Interviewer: The target is a DUF3757 domain-containing protein from Pseudomonas: MIVFIRWGGLCAQILMFAHAEASYFDAPESSNSSESCPLPMDIENKDGVFMSAAKRTGVAWVGVVVGAAVEEVIRFNKAIFVLTNSAIDSEGFISGCVYSLSGGRFLSLRLASVDGREHVMSVGAFPSWRVSLDYYSPAILECNDQFRDACSVILK

The starting minibinder is: PPLLPEDEYRDIVRILERMRRNSDPFERWEISDLLAGLEAAQRGSREARLNVFASLERLARLPSRRLAADPEERDAFERIFRALERAR

In silico complex, binder last:
């Protein structure tokens, strides 16, 4: 009662009203550093803000499509990765997991940390990544393999 | 509540739209995602603030951005970062 009353004015109300948002960051204690683009069925749409849980605690997938309040995620198209380390040619970050929406628009999901921490990512363990033909840059990789976890990265 | 004062939001959007017009196709896509997130955050979405933060961090770290940055573009990024920090 006493602890609940102290927290009820701020913390308990915040926890209760932010329950859905908090659940995206509540992955089990992380021992696995691998992440992959979510399946379309695992992506939730709240008024054009799309979210899915990641495997790692404190990290979630997020993307925004203005005006897509009622659109469904239909299909995974590809993942896009940017190489940022000239000394380690597999390090960088996912720019986006790209999906088709039911209204004909595209969604790009990105990893976001609840605490704002940057995660270095690596594609070196996953052979499906290829230099993108769409951007004319060797620093941009794509993965369009539709199998679960084929378009994966290692965080950190 | 909106992430930015309305006048500041409009000014930042103008700067980002100009930046997008002068960017390669990949950067244009990244800037478009940032603009979408900002619009949703301006309409009050707290979840969209996460998208804005992630987009801004990635844009600031692209290799094409580290050699020469327009001071006006840098100022726009800093104004967004300050707004996100105040809203935490």
């Amino acid at each position: 009662m006493i602890v609940f009353i102290r927290w009820g004015g701020l913390c308990a109300q915040i926890l209760m009203f932010a329950h859905a948002e908090a659940s995206y960051f509540d992955a089990p204690e992380s021992s696995n550093s691998s992440e992959s683009c979510p399946l379309p069925m695992d992506i939730e749409n709240k008024d054009g803000v799309f979210m899915s849980a990641a495997k790692r605690t404190g990290v979630a997938w997020v993307g925004v499509v203005v005006g897509a309040a009622v659109e469904e995620v239909i299909r995974f198209n590809k993942a896009i990765f940017v190489l940022t380390n000239s000394a380690i040619d597999s390090e960088g970050f996912i720019s986006g997991c790209v999906y088709s929406l039911s209204g004909g628009r595209f969604l790009s999901l990105r990893l976001a940390s609840v605490d704002g921490r940057e995660h270095v990512m690596s594609v070196g363990a996953f052979p499906s990544w290829r230099v993108s033909l769409d951007y004319y840059s060797p620093a941009i990789l794509e993965c369009n393999d539709q199998f679960r976890d084929a378009c994966s990265v290692i965080l950190k | 509540p909106p992430l930015l004062p309305e006048d500041e939001y409009r000014d930042i959007v103008r700067i980002l739209e100009r930046m997008r017009r002068n960017s390669d196709p990949f950067e244009r896509w990244e800037i478009s995602d940032l603009l979408a997130g900002l619009e949703a955050a301006q309409r009050g979405s707290r979840e969209a603030r996460l998208n804005v933060f992630a987009s801004l961090e990635r844009l600031a770290r692209l290799p094409s951005r580290r050699l020469a940055a327009d001071p006006e573009e840098r100022d726009a990024f800093e104004r967004i970062f300050r707004a996100l920090e105040r809203a935490r």

Designer: Every structure and outcome here is a computed prediction, not a measurement.

Interviewer: What's the verdict on methionine in place of the binder's Glu30?

Designer: Favourable: predicted binding improves. Glu30, in helix 2, hydrogen-bonds to target Ser95, whereas methionine rests against both that serine and target Phe93. A nonpolar chain probably suits the aromatic neighbour better. This becomes the parent, the design that further substitutions build on.

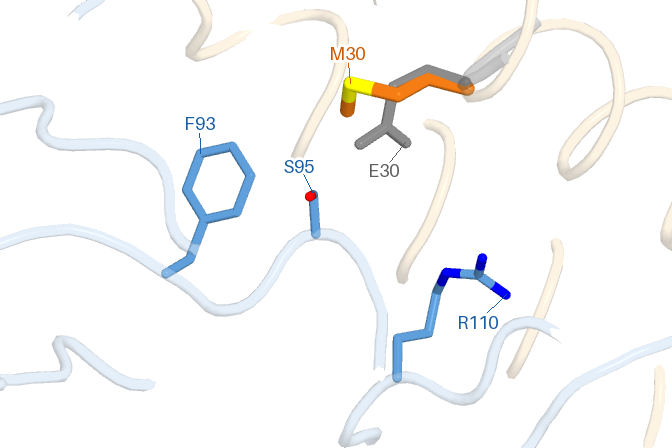
Methionine (orange) in place of Glu30 (gray), with target Phe93, Ser95 and Arg110 in blue. Only one of the repeated predictions is pictured each time, with dashes for its possible hydrogen bonds; the text follows the consensus of the predictions, so the two can differ.

Interviewer: How does glutamate in place of Asp33, with leucine for Glu39 and Arg58 and phenylalanine for Leu50, compare with the parent?

Designer: Its predicted affinity falls far short. Positions 33, 39 and 50 keep their main partners, but Leu58, in helix 3, loses arginine's hydrogen bonds to the backbone of target Ile94 and Leu111, and the binder shifts. No single substitution can be blamed.

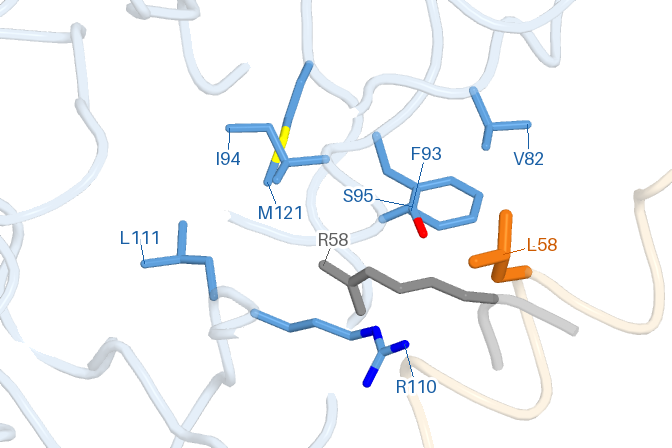
Leucine in place of Arg58, with target Phe93, Ile94, Ser95 and Leu111.

Interviewer: Were the binder to carry methionine in place of Arg61, how would it fare?

Designer: Likely worse than the parent. Both side chains reach from helix 3 to target Phe93 and Glu118, but only arginine forms a salt bridge with the glutamate. Losing that charge pair probably explains the decline.

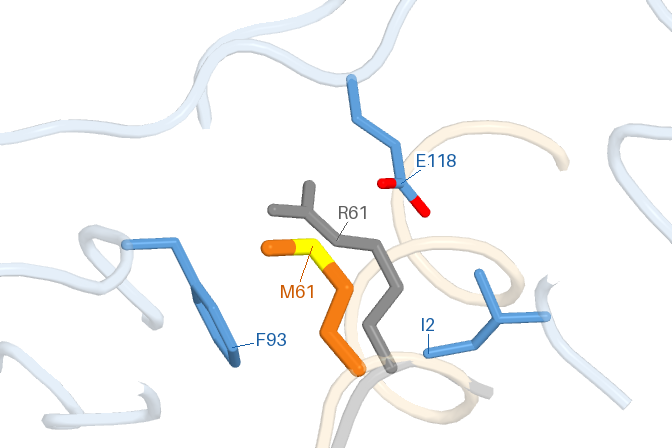
Methionine in place of Arg61, with target Phe93 and Glu118.

Interviewer: Which way does binding move with tyrosine in place of Phe26, tryptophan for Phe53, alanine for Arg61 and histidine for Arg66?

Designer: Sharply downward in the prediction, with no reliable placement of the binder. In the parent, Phe26 nestles among target Ile80, Val82, Tyr135 and Ile140. Disturbing that hydrophobic patch or removing the Arg61 salt bridge could each contribute.

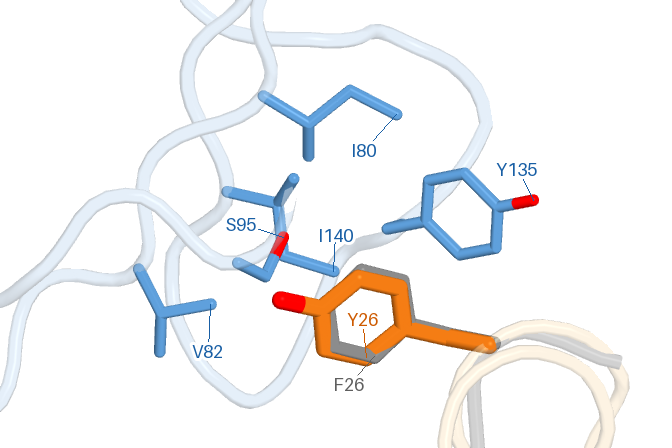
Tyrosine in place of Phe26, with target Ile80, Val82, Tyr135 and Ile140.

Interviewer: What about asparagine in place of Trp29, isoleucine for Glu39, glutamine for Phe53 and tyrosine for Arg58?

Designer: Very unfavourable, with much weaker predicted binding and no trustworthy docking. The parent's Trp29 spreads over target strand residues Ile80, Ser95, Gly96, Val98 and Ser108. Asparagine seems too small to cover them, though this round doesn't isolate it.

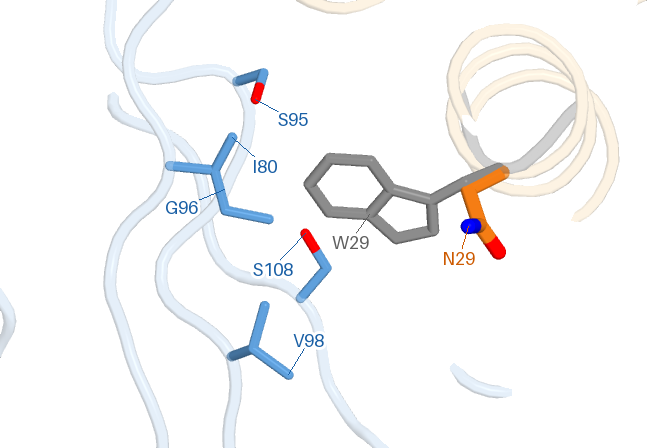
Asparagine in place of Trp29, with target Ile80, Gly96, Val98 and Ser108.

Interviewer: How does alanine in place of Arg28 compare?

Designer: It closely matches the parent's predicted affinity. Neither side chain at this helix 2 position touches the target consistently, so there is presumably little to lose. The parent stays.

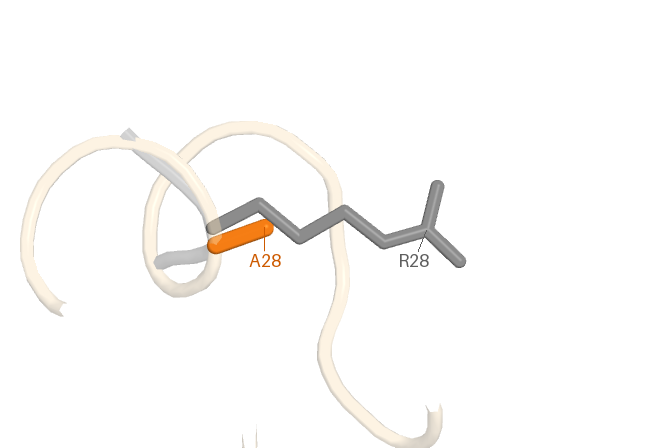
Alanine in place of Arg28 on the binder.

Interviewer: How would the binder fare with threonine in place of Ser55, glutamine for Glu57, alanine for Pro63 and leucine for Arg65?

Designer: Likely better than the parent. Ser55 only grazes target Arg110, while threonine leans against it and makes a hydrogen bond. Gln57 removes a negative charge beside target Glu118 and hydrogen-bonds to the backbone of target Gly116. Ala63 and Leu65 make no lasting contact. The new polar contacts plausibly help, but the credit can't be divided. All four helix 3 substitutions enter the new parent.

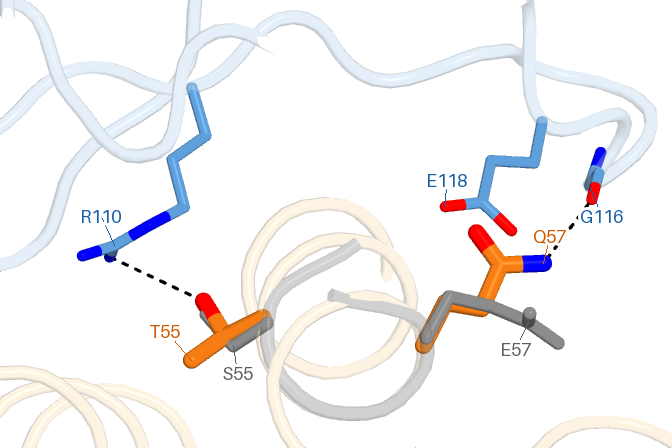
Glutamine in place of Glu57 and threonine in place of Ser55, with target Arg110, Gly116 and Glu118.

Interviewer: Does tyrosine in place of Arg58, alone, move binding either way?

Designer: No real change is predicted. The hydrogen bonds to the backbone of target Ile94 and Leu111 disappear, but the ring lies against target Phe93, Arg110 and Glu118, which may compensate. Arg58 stays.

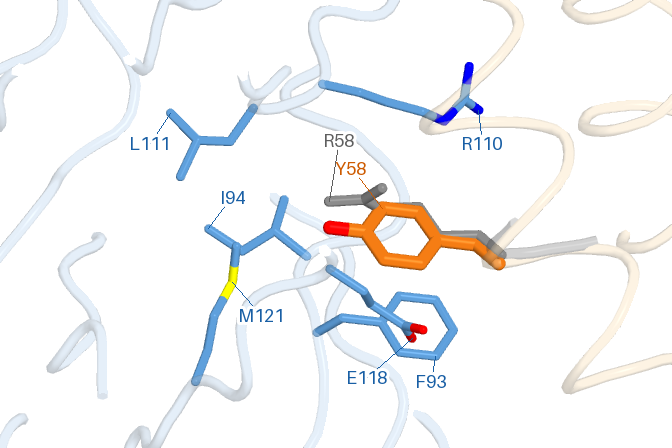
Tyrosine in place of Arg58, with target Phe93, Arg110 and Glu118.

Interviewer: What's the verdict on tryptophan in place of Phe26, tyrosine for Ala36 and Glu47, and isoleucine for Arg58?

Designer: Unfavourable, with weaker predicted binding. Both tyrosines add contacts, including a hydrogen bond from Tyr47 to the backbone of target Glu21. However, Trp26 loses target Ile80 and Val82, and Ile58 gives up arginine's hydrogen bonds. The losses may outweigh the gains.

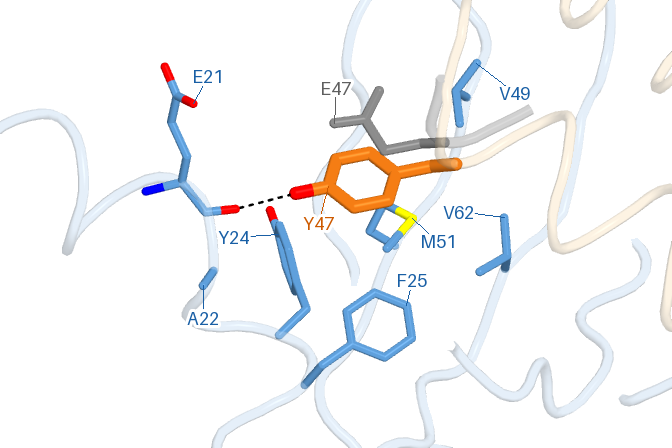
Tyrosine in place of Glu47, with target Glu21, Phe25 and Met51.

Interviewer: How does leucine in place of Ala36, with glutamine for Glu47, valine for Ala48 and lysine for Arg58, compare?

Designer: It falls far below the parent in the prediction, and its placement is uncertain. Both alanines sit by target Val64, so larger side chains might crowd it, but no dependable contacts confirm that.

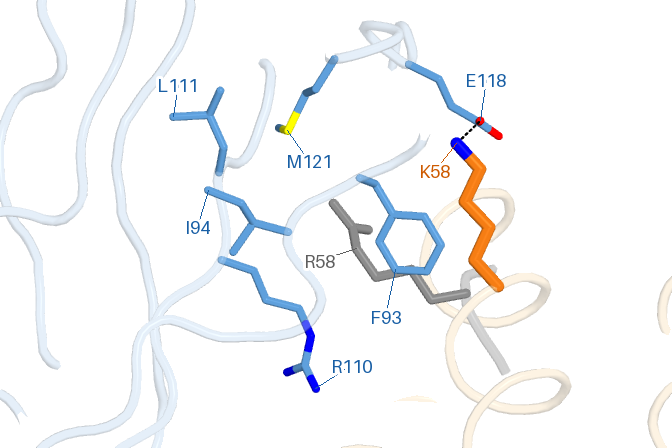
Lysine in place of Arg58, with target Phe93, Ile94 and Leu111.

Interviewer: Suppose the binder carries serine in place of Gln57?

Designer: Likely on par with the parent, which stays. Serine trades the hydrogen bond to target Gly116 for one to target Glu118. Either neutral polar side chain seems to suit this acidic spot.

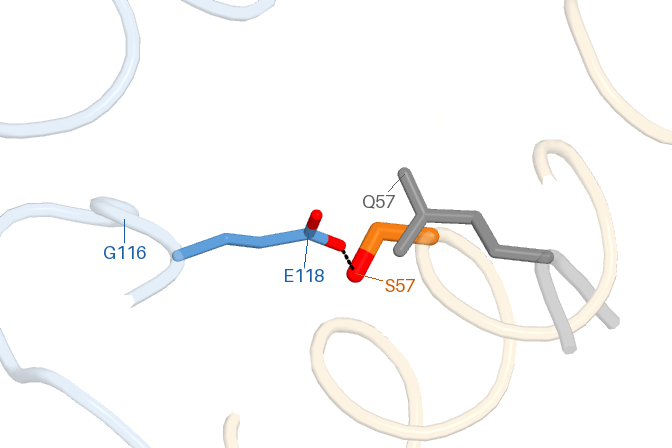
Serine in place of Gln57, with target Gly116 and Glu118.

Interviewer: Which way does binding go with lysine in place of Phe26, asparagine for Trp29, valine for Asn51 and tyrosine for Gln57?

Designer: Steeply downward, as modelled. The binder shifts, and Lys26 leaves the hydrophobic patch to pair with target Glu118. Asn29 loses tryptophan's broad coverage, and Val51 loses a hydrogen bond to the backbone of target Val62. The new contacts apparently can't make up the difference.

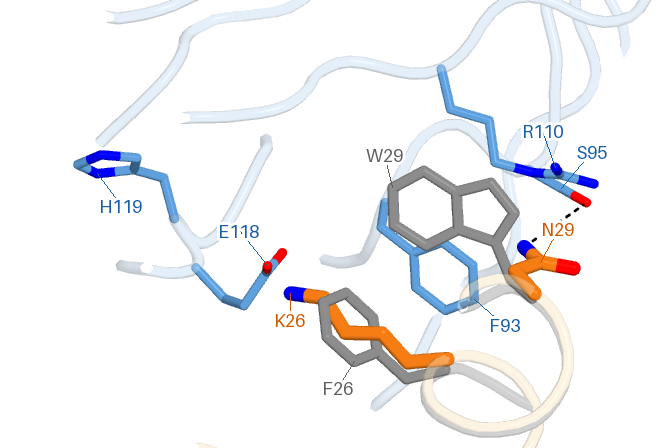
Asparagine in place of Trp29 and lysine in place of Phe26, with target Phe93, Ser95, Arg110 and Glu118.

Interviewer: Your verdict on asparagine in place of Phe26, isoleucine for Gly37, alanine for Glu47 and lysine for Arg88?

Designer: Strongly unfavourable for predicted binding, and no convincing complex emerges. In the parent, Gly37 brushes target Val64 and Arg88 hydrogen-bonds to the backbone of target Asp115. Disrupting either spot could matter, as could losing the Phe26 ring.

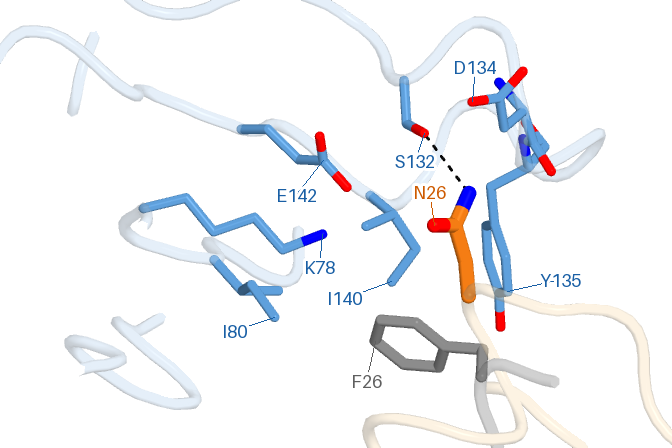
Asparagine in place of Phe26, with target Ile80, Tyr135 and Ile140.

Interviewer: How does asparagine in place of Phe26 compare when joined by leucine for Glu47 and valine for Gln57 and Arg58?

Designer: It falls short of the parent's predicted affinity. Leu47 finds nonpolar company in target Phe25, Val49 and Met51, but Asn26 keeps only target Tyr135, both valines forfeit hydrogen bonds to the target backbone, and the binder shifts. These effects can't be separated.

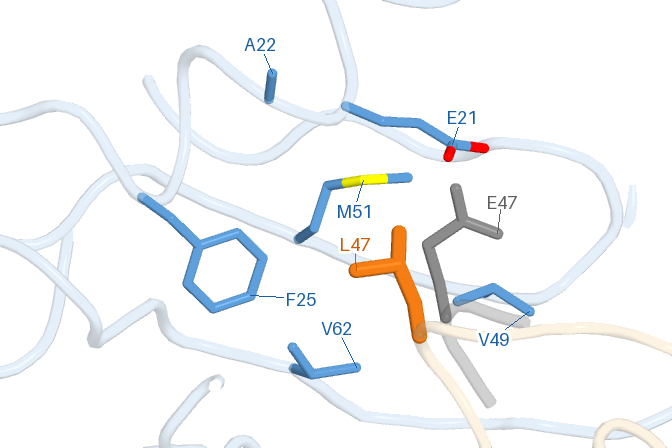
Leucine in place of Glu47, with target Phe25, Val49 and Met51.

Interviewer: How would it fare with methionine in place of Phe26, phenylalanine for Trp29, methionine for Ala48 and histidine for Leu50?

Designer: Likely far worse. The binder sits differently, with none of the four holding a stable contact. Even nonpolar replacements may not reproduce the fit of Phe26 and Trp29, though losing Leu50's contact with target Phe25 or adding bulk at 48 could also be responsible.

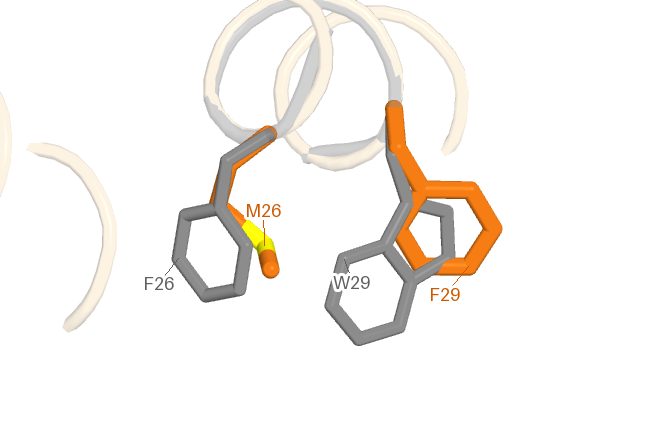
Phenylalanine in place of Trp29 and methionine in place of Phe26 on the binder.

Interviewer: Which design comes out best overall?

Designer: The parent from round seven, carrying Met30, Thr55, Gln57, Ala63 and Leu65. It is predicted to bind far better than the start, with a confidently modelled interface: PPLLPEDEYRDIVRILERMRRNSDPFERWMISDLLAGLEAAQRGSREARLNVFATLQRLARLASLRLAADPEERDAFERIFRALERAR

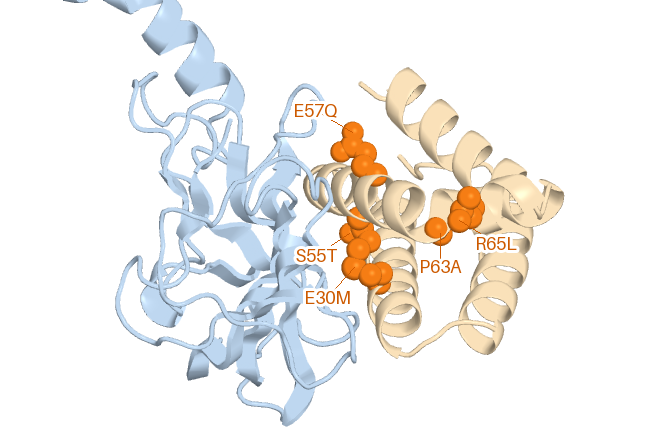
The final complex, with the target pale blue, the binder pale orange and the substituted side chains as orange spheres.

Interviewer: What does this target want from a binder?

Designer: On helix 2, the predictions favour Phe26 and Trp29 covering the hydrophobic surface around target Ile80, methionine over glutamate at 30, and Asp33 paired with target Arg110.

On helix 3, they favour a positive Arg61 and a neutral polar residue at 57 beside target Glu118, with Asn51 bonding to the target backbone and Thr55 to target Arg110. Position 58 accepts arginine or tyrosine.

They argue against removing the charge at 61, replacing Phe26 or Trp29, or enlarging binder residues 36, 37 and 48 near target Val64. The last two cautions are less certain, since those substitutions always come alongside others.